Interviewer: The target is an excisionase family DNA binding protein from Microbacterium: MTNTSTGKANADERRLLTPAEVAAKLGVTENALAIWRYYRRGPNFFKLGRAVRYDALEVEQFKEDNAQICRHDIRNLRRR

The starting nanobody, numbered sequentially along its chain: QVQLQESGGGLVQAGGSLRLSCAASGRTSSLKAMGWFRQAPGKEREFVATVLLRHDETVYADFVKGRFTLSRDNAKNMVYLQMNSLKPEDTAVYYCGAAGRGSDVERPEDVDYWGQGTQVTVSS

Backbone model:
């Protein structure tokens, strides 16, 4: 049982998320995230070789700024 | 709005070492990644190494194979590329690149700011 999530001074330094983690956080599929990356939409990301990673803070900011977009994301992207 | 200045290039014999430096000035707090690319005559600019500044995560191109090490000095907004075991095929102009947004760190098209480049020549 965890008493608190505090006490790890360096826990914030590891705030890169995988696409699976971001998909769960935003309520979308990993495929939707891939489409967003192709069209340069959605949360900012880094490609590190074959790996895709997201900054946790930027994902949270995206979620707050674009809650409506998460529900309509595939429709908006295919408009191109 | 961000300026990048490379230094440390030069002529070296195969097997030798060089250390490249890149100083960033201006609105550097907006930067998310800094790294190195290179361009040999007649070739496209290609990725060498980058670091994610907030996370201190580094990525190297496959051809580096441990010969190059990227490091940095956060207080001075400096990144360094220690290049060991240099080969003639490493001959190129080396460019410092920085991005103010999330990016494919291996794509030159995703770099927002470039330095002017520093020549590295490795003689056989």
């Amino acid at each position: 049982m965890t008493n608190t999530s505090t006490g790890k001074a360096n826990a914030d330094e590891r705030r890169l998320l995988t696409p699976a983690e971001v998909a769960a956080k935003l309520g979308v599929t990993e495929n939707a995230l891939a489409i967003w990356r192709y069209y340069r939409r959605g949360p900012n990301f880094f490609k590190l070789g074959r790996a895709v990673r997201y900054d946790a803070l930027e994902v949270e900011q995206f979620k707050e700024d674009n809650a409506q977009i998460c529900r309509h994301d595939i429709r908006n992207l295919r408009r191109r | 709005q961000v300026q990048l200045q490379e230094s440390g290039g030069g002529l070296v014999q195969a097997g030798g070492s060089l250390r490249l430096s890149c100083a960033a000035s201006g609105r550097t707090s907006s930067l998310k990644a800094m790294g190195w690319f290179r361009q040999a005559p007649g070739k496209e600019r290609e990725f060498v190494a980058t670091v994610l500044l907030r996370h201190d995560e580094t990525v190297y191109a496959d051809f580096v194979k441990g010969r190059f090490t990227l490091s940095r000095d956060n207080a001075k907004n400096m990144v360094y590329l220690q290049m060991n075991s240099l080969k003639p095929e490493d001959t190129a102009v080396y460019y410092c690149g920085a991005a103010g947004r999330g990016s494919d760190v291996e794509r030159p098209e995703d770099v927002d700011y470039w330095g002017q480049g520093t020549q590295v020549t490795v003689s056989s």

Designer: All structures and binding outcomes here are computed predictions, not measurements.

Interviewer: In the first trial, how well does the nanobody bind after H55D+E57Y+S103Y?

Designer: Probably less well than the starting design, which remains the incumbent. Originally, CDR2's His55 and Glu57 rest against target Leu16, His55 hydrogen-bonds to target Asp55, and CDR3's Ser103 pairs backbones with target Phe45 and Lys47. The variant has no reliable pose. Facing aspartates might repel, but no mutation is isolated.

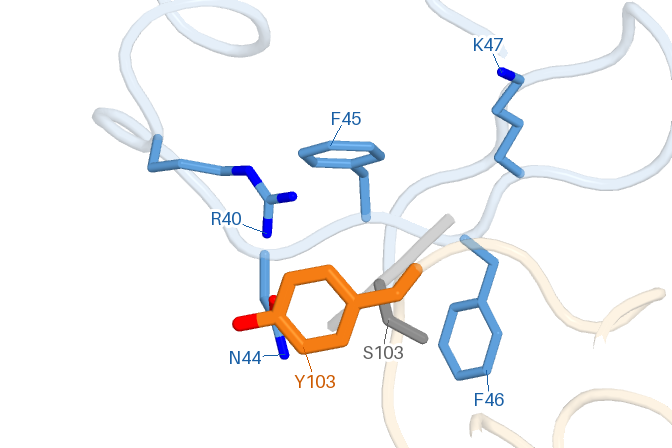
S103Y near target Arg40, Phe45 and Lys47, with the old side chain gray, the new orange and target residues blue. Each close-up shows one of several predicted models, with close polar atoms joined by dashes; the text follows the consensus of the predictions, so the two can differ.

Interviewer: Is the effect of G102R+D110L on affinity positive, negative or null?

Designer: Strongly negative, the prediction says. In CDR3, Gly102 grazes target Asn44, Phe45 and Phe46, while Asp110 forms a salt bridge with target Arg40. The variant cannot be placed confidently. Removing an acid and adding a base near that arginine plausibly hurts.

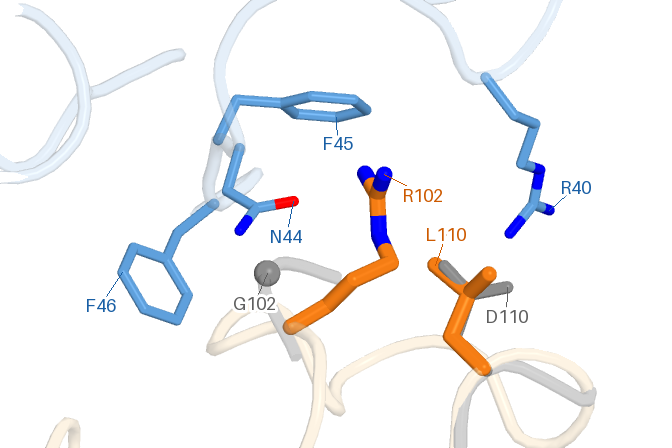
G102R+D110L overlaid on the incumbent's pose, near target Arg40, Asn44 and Phe45.

Interviewer: How would H55K change engagement with the target?

Designer: It is predicted to weaken it greatly, leaving the pose uncertain. Lysine might seem a natural partner for target Asp55, but a flexible chain probably cannot reproduce the histidine ring's combination of packing on target Leu16 and directional hydrogen bonding.

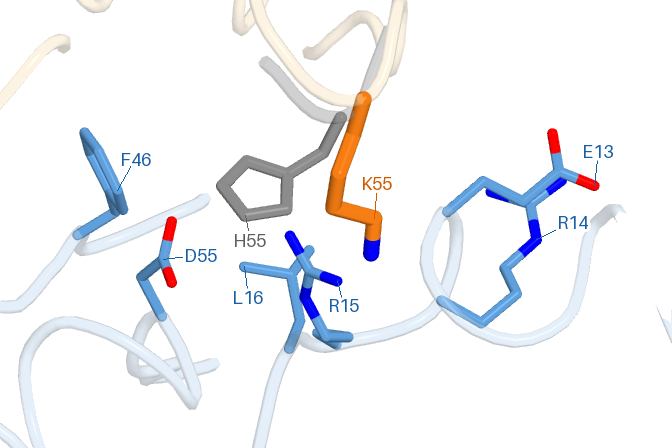
H55K overlaid on the incumbent's pose, near target Arg14, Leu16 and Asp55.

Interviewer: Is binding stronger or weaker with K32Y+E57A?

Designer: Weaker, as modelled, with no dependable pose. CDR1's Lys32 lies against target Phe46 and forms a salt bridge with Glu58 on a target helix. Tyrosine cannot supply that charge, and alanine offers target Leu16 less surface than Glu57 does. Either could matter.

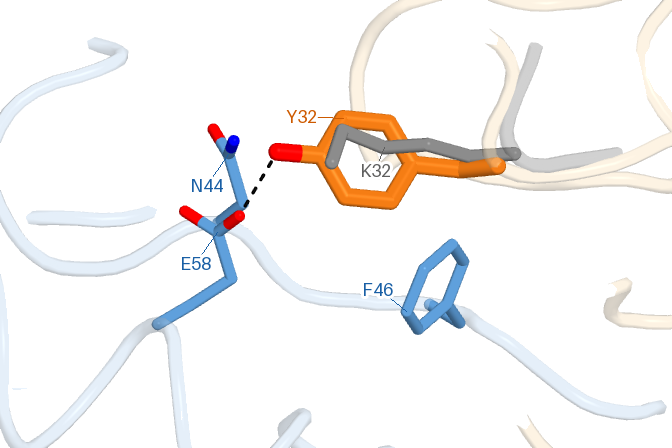
K32Y near target Asn44, Phe46 and Glu58.

Interviewer: Any binding penalty from R101N+S103D?

Designer: Yes, a large predicted penalty. The binder's Arg101 sits near target Arg40, so removing its charge looks helpful, and Ser103 bonds through backbone atoms that aspartate also has. Yet no convincing pose emerges, and the old contacts don't explain why.

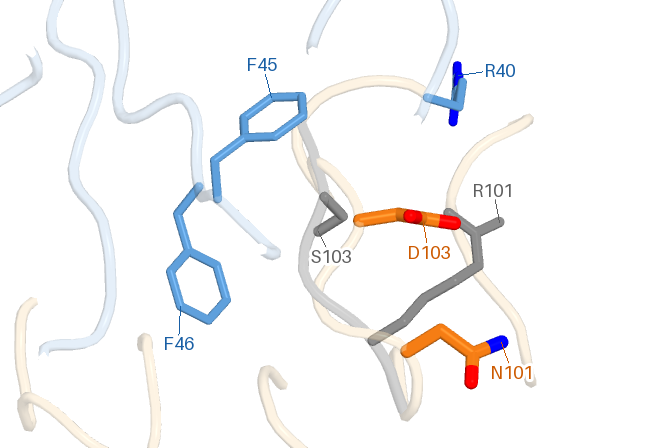
R101N+S103D overlaid on the incumbent's pose, near target Arg40, Phe45 and Phe46.

Interviewer: Could D104E+R107A weaken the interaction?

Designer: Yes, it likely weakens it severely, and the binder's placement becomes unclear. In CDR3, Asp104 leans on target Lys47, while Arg107 makes no lasting target contact. The longer acid may fit poorly, or Arg107 may support the loop's shape.

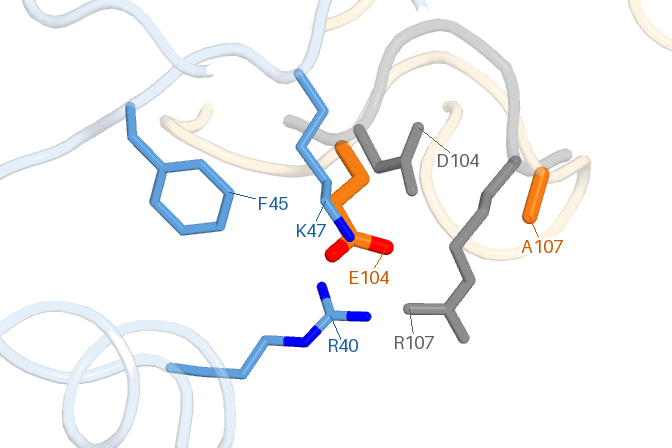
D104E+R107A overlaid on the incumbent's pose, near target Arg40, Phe45 and Lys47.

Interviewer: After V105W, how well does it bind?

Designer: Probably less well. CDR3's Val105 pairs its backbone with target Lys47 and nestles against target Leu48. Valine suits strand-like pairing, and tryptophan may be too bulky here, though its pose is too uncertain to tell.

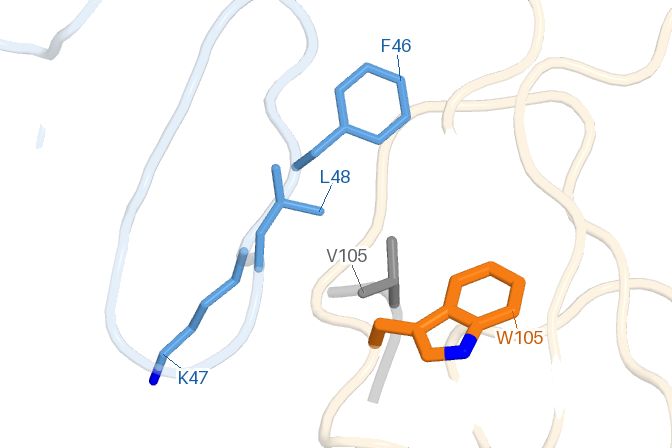
V105W near target Phe46, Lys47 and Leu48.

Interviewer: What effect does K32R+R54N+E57L have on affinity?

Designer: A positive one in the model, so this becomes the incumbent. Arg32 keeps the Phe46 contact and Glu58 salt bridge, and now also packs against that target glutamate. In CDR2, Arg54's salt bridge to target Asp55 and contact with target Leu57 give way to Asn54 resting on target Arg14. The binder's Leu57 only brushes target Leu16 and Leu48, and its Leu52 slips off Leu16, but His55 gains a hydrogen bond to Arg14's backbone. A neutral residue may sit more comfortably beside Arg14, although the credit cannot be divided.

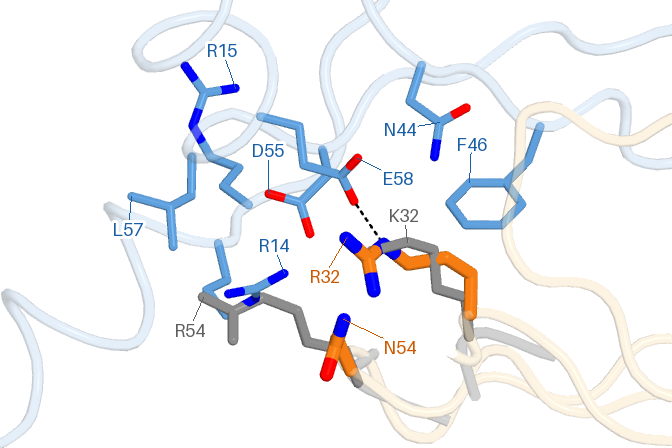
K32R+R54N near target Arg14, Phe46, Asp55 and Glu58.

Interviewer: What does A99I+S103G do to engagement?

Designer: It should strengthen it, and both mutations carry forward. CDR3 position 99 has no stable target contact before or after, Gly103 keeps serine's backbone pairing with target Phe45 and Lys47, and Gly102 loses a backbone hydrogen bond to target Asn44. The contacts don't account for the gain; perhaps the loop adopts its shape more easily.

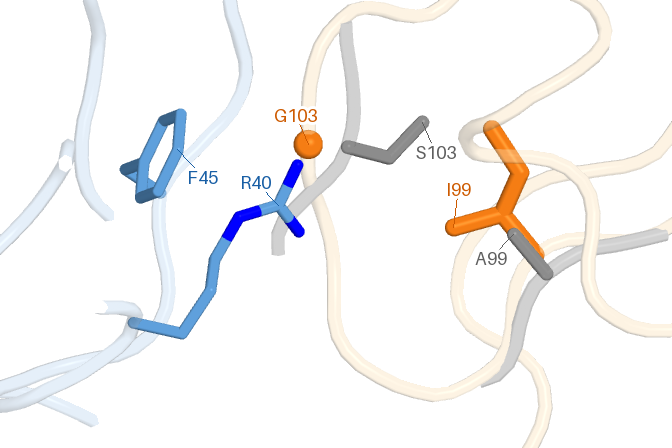
A99I+S103G near target Arg40 and Phe45.

Interviewer: Stronger or weaker with G103A+D104S+D110S?

Designer: Much weaker by prediction, and the pose shifts. Ala103 keeps the backbone bond to target Lys47 but loses the one to Phe45. Ser104 hardly reaches Lys47, and Ser110 gives up the salt bridge to target Arg40. Stripping acids from beside this basic patch may compound the poorer pairing.

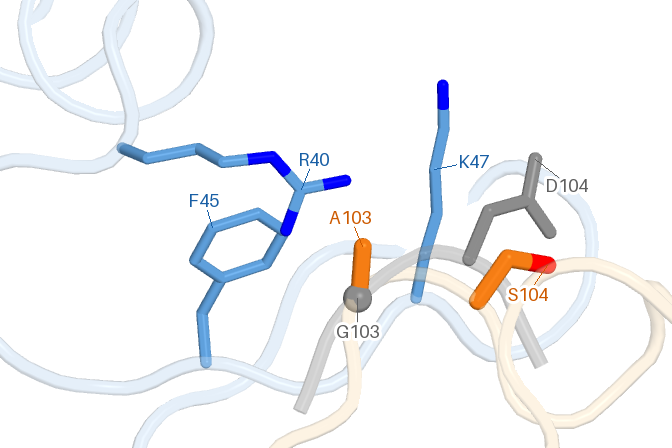
G103A+D104S near target Arg40, Phe45 and Lys47.

Interviewer: Does G103F+V105E carry a binding penalty?

Designer: A heavy one is predicted. Phe103 lies against target Arg40 and Phe45 but forfeits glycine's backbone pairing. Glu105 hydrogen-bonds to target Lys47's backbone, yet lacks valine's backbone-to-backbone bond and its packing on target Leu48. The new contacts apparently cannot replace that close fit along the strand.

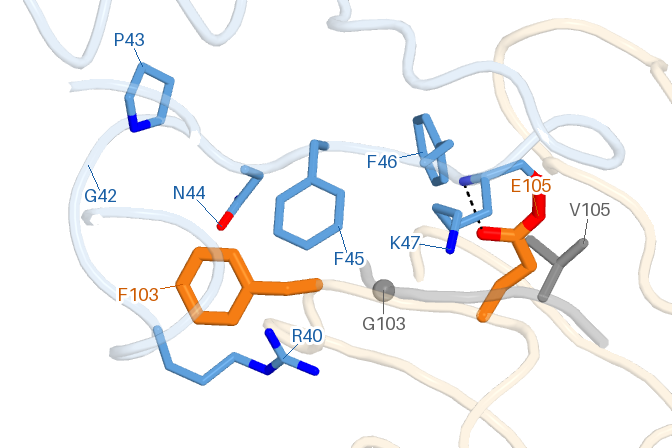
G103F+V105E near target Arg40, Phe45 and Lys47.

Interviewer: Could A33E+L52I weaken the interaction?

Designer: Unlikely; it should stay similar, so the incumbent stands. CDR1 position 33 skims target Phe46 either way. Leu52 in the incumbent spans target Leu16, Phe46 and Leu48, whereas Ile52 keeps only Phe46. The binder's Arg32 leaves Phe46 and Gly103 loses its backbone pairing. In possible compensation, binder His55 reaches Phe46, Leu57 packs on Leu48, and Arg101 makes a backbone hydrogen bond to target Arg40.

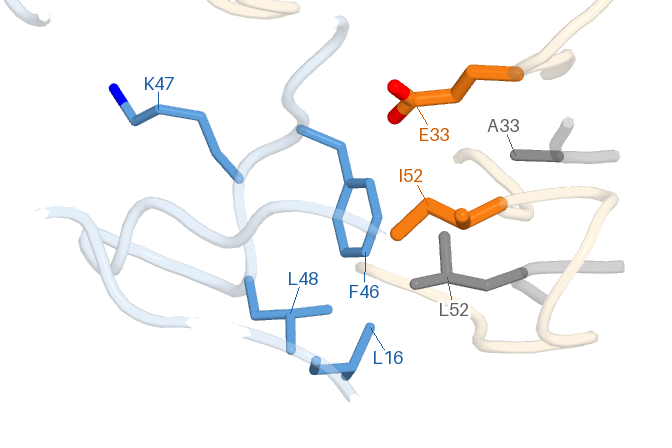
A33E+L52I near target Leu16, Phe46 and Leu48.

Interviewer: How well does the binder do after G103D?

Designer: Probably about as well as before, so glycine stays. Asp103 forms a salt bridge with target Arg40 and packs on Phe45, retaining backbone pairing only with Lys47. Meanwhile binder Asp110 loses Arg40, Arg32 trades target Glu58 for Phe45's backbone, and His55 gains target Phe46. One acid seems simply to replace another at Arg40.

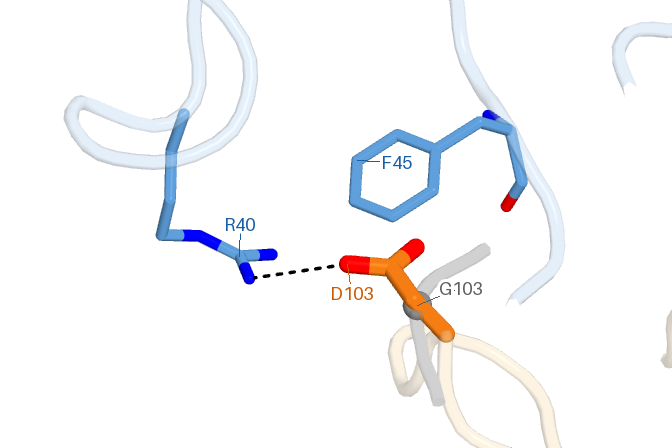
G103D near target Arg40 and Phe45.

Interviewer: Is L52K+G102S positive, negative or null for affinity?

Designer: Sharply negative in the model, with no trustworthy pose. The binder's Gly102 only skirts target Arg40, Phe45 and Phe46, but Leu52 sits amid hydrophobic Leu16, Phe46 and Leu48. Burying a charge there is the likelier problem, though serine may contribute.

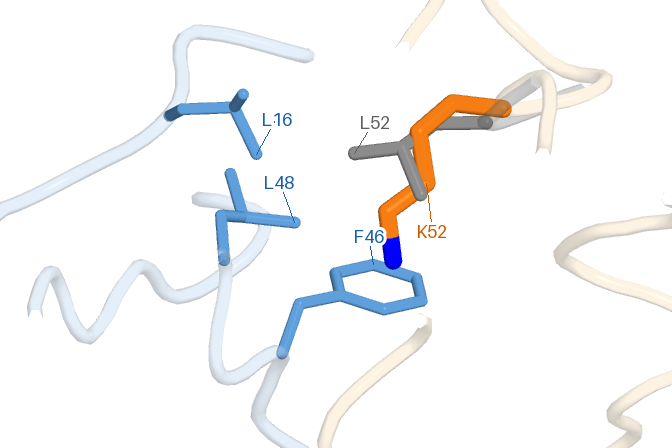
L52K overlaid on the incumbent's pose, near target Leu16, Phe46 and Leu48.

Interviewer: How would H55R+R101V+V105I alter engagement?

Designer: It is expected to weaken it drastically, and the pose is unresolved. The binder's His55 fits among target Arg14, Leu16 and Asp55, Arg101 just touches target Asn44, and Val105 meets target Lys47 and Leu48. Losing histidine is a reasonable suspect, given the H55K trial, but the other mutations aren't cleared.

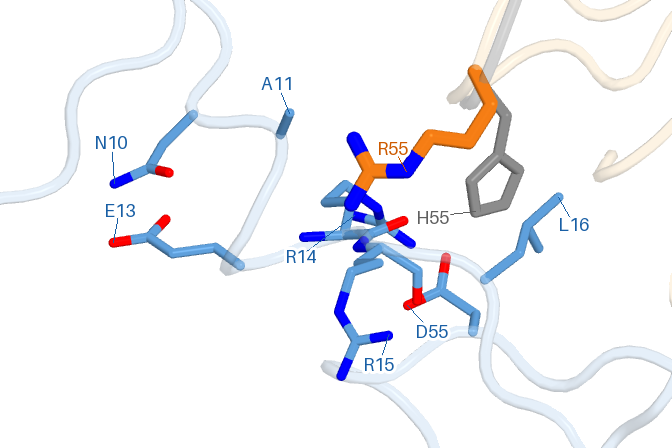
H55R overlaid on the incumbent's pose, near target Arg14, Leu16 and Asp55.

Interviewer: Which word fits binding with G103Q+D104R+E106Y, stronger or weaker?

Designer: Weaker, by a wide predicted margin. These replace CDR3's backbone-paired Gly103, the Asp104 against target Lys47, and Glu106, which lightly touches target Leu48 and Gly49. No firm pose results. Arginine beside Lys47 could be repelled, and the added bulk could crowd the strand.

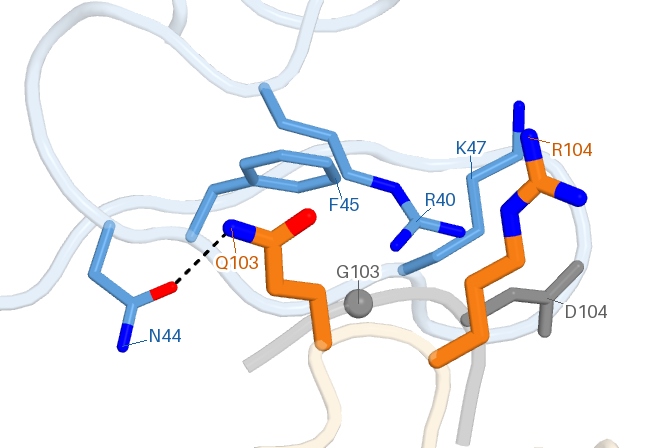
G103Q+D104R near target Arg40, Phe45 and Lys47.

Interviewer: Is there a binding cost to R32M+N54T+G102R?

Designer: Yes, a steep computed cost, and the arrangement is unsettled. Methionine cannot keep Arg32's salt bridge to target Glu58, threonine replaces the Asn54 lying on target Arg14, and Arg102 brings positive charge toward target Arg40. Either charge change could be responsible.

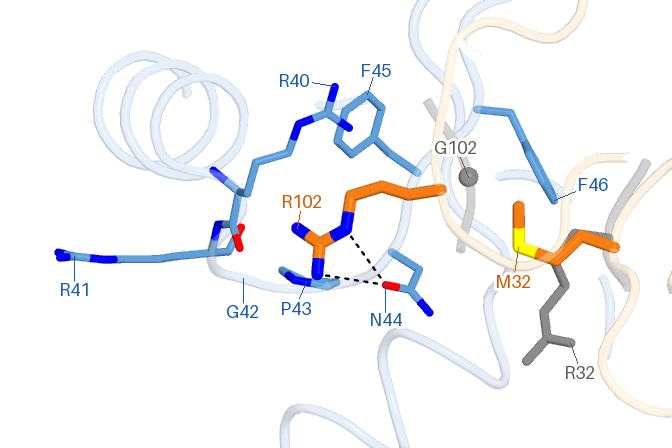
R32M+G102R near target Arg40, Asn44 and Phe46.

Interviewer: Might G102Q weaken the interaction?

Designer: Unlikely; it should strengthen it, making this the incumbent. Where glycine scarcely touches, Gln102 packs on target Arg40, Asn44 and Phe45, hydrogen-bonding to Asn44 and Phe45's backbone. A long, uncharged amide seems well matched to this polar loop. Binder Ile99 and Val105 also reach target Phe46, although Arg32 packs less against target Glu58 and nears the like-charged Arg14.

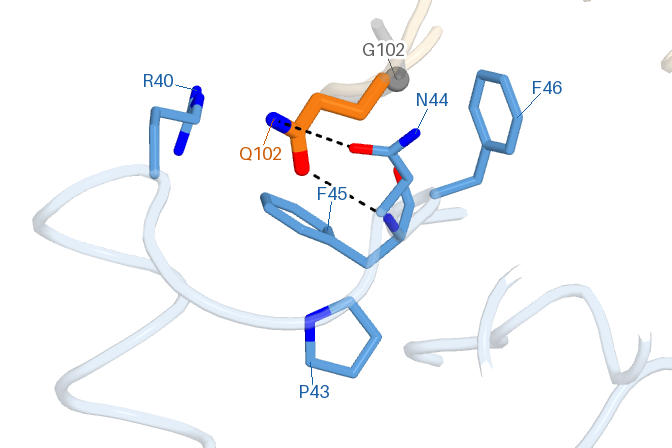
G102Q near target Arg40, Asn44 and Phe45.

Interviewer: Which design is best overall?

Designer: That one, carrying K32R+R54N+E57L+A99I+G102Q+S103G. It has a confidently modelled interface and is predicted to bind far better than the start.

Its sequence is: QVQLQESGGGLVQAGGSLRLSCAASGRTSSLRAMGWFRQAPGKEREFVATVLLNHDLTVYADFVKGRFTLSRDNAKNMVYLQMNSLKPEDTAVYYCGAIGRQGDVERPEDVDYWGQGTQVTVSS

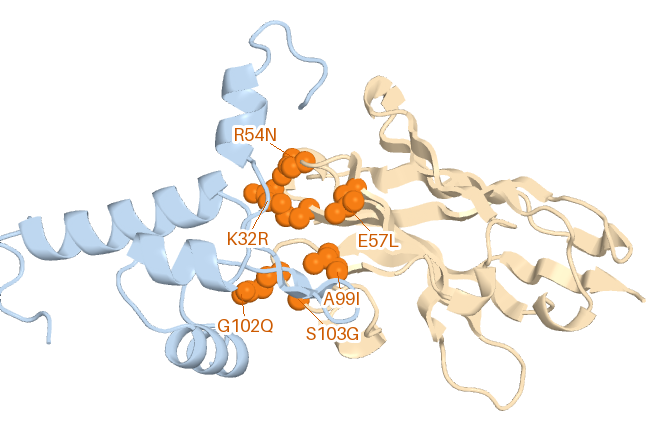
The final complex, target pale blue and binder pale orange, with side chains that differ from the start as orange spheres.

Interviewer: What does this target want from a binder?

Designer: The predictions favor a CDR3 that pairs backbones with target Phe45 and Lys47, using Gly103 and compact Val105; aspartate is also tolerated at 103. Binder Leu52, Val59, Ile99 and Val105 give hydrophobic cover to the patch formed by target Leu16, Phe46 and Leu48.

Around that core, they favor a positive residue at binder position 32 for target Glu58, neutral Asn54 by target Arg14, and acids facing target Arg40 and Lys47, as Asp110 and Asp104 do. The clearest evidence, from single mutations, supports histidine at 55 and glutamine at 102.

They argue against lysine at 55 and tryptophan at 105. More tentatively, since these mutations come in combinations, avoid burying charge at 52, adding positive charge at 102 or 104, and placing aromatics at 103.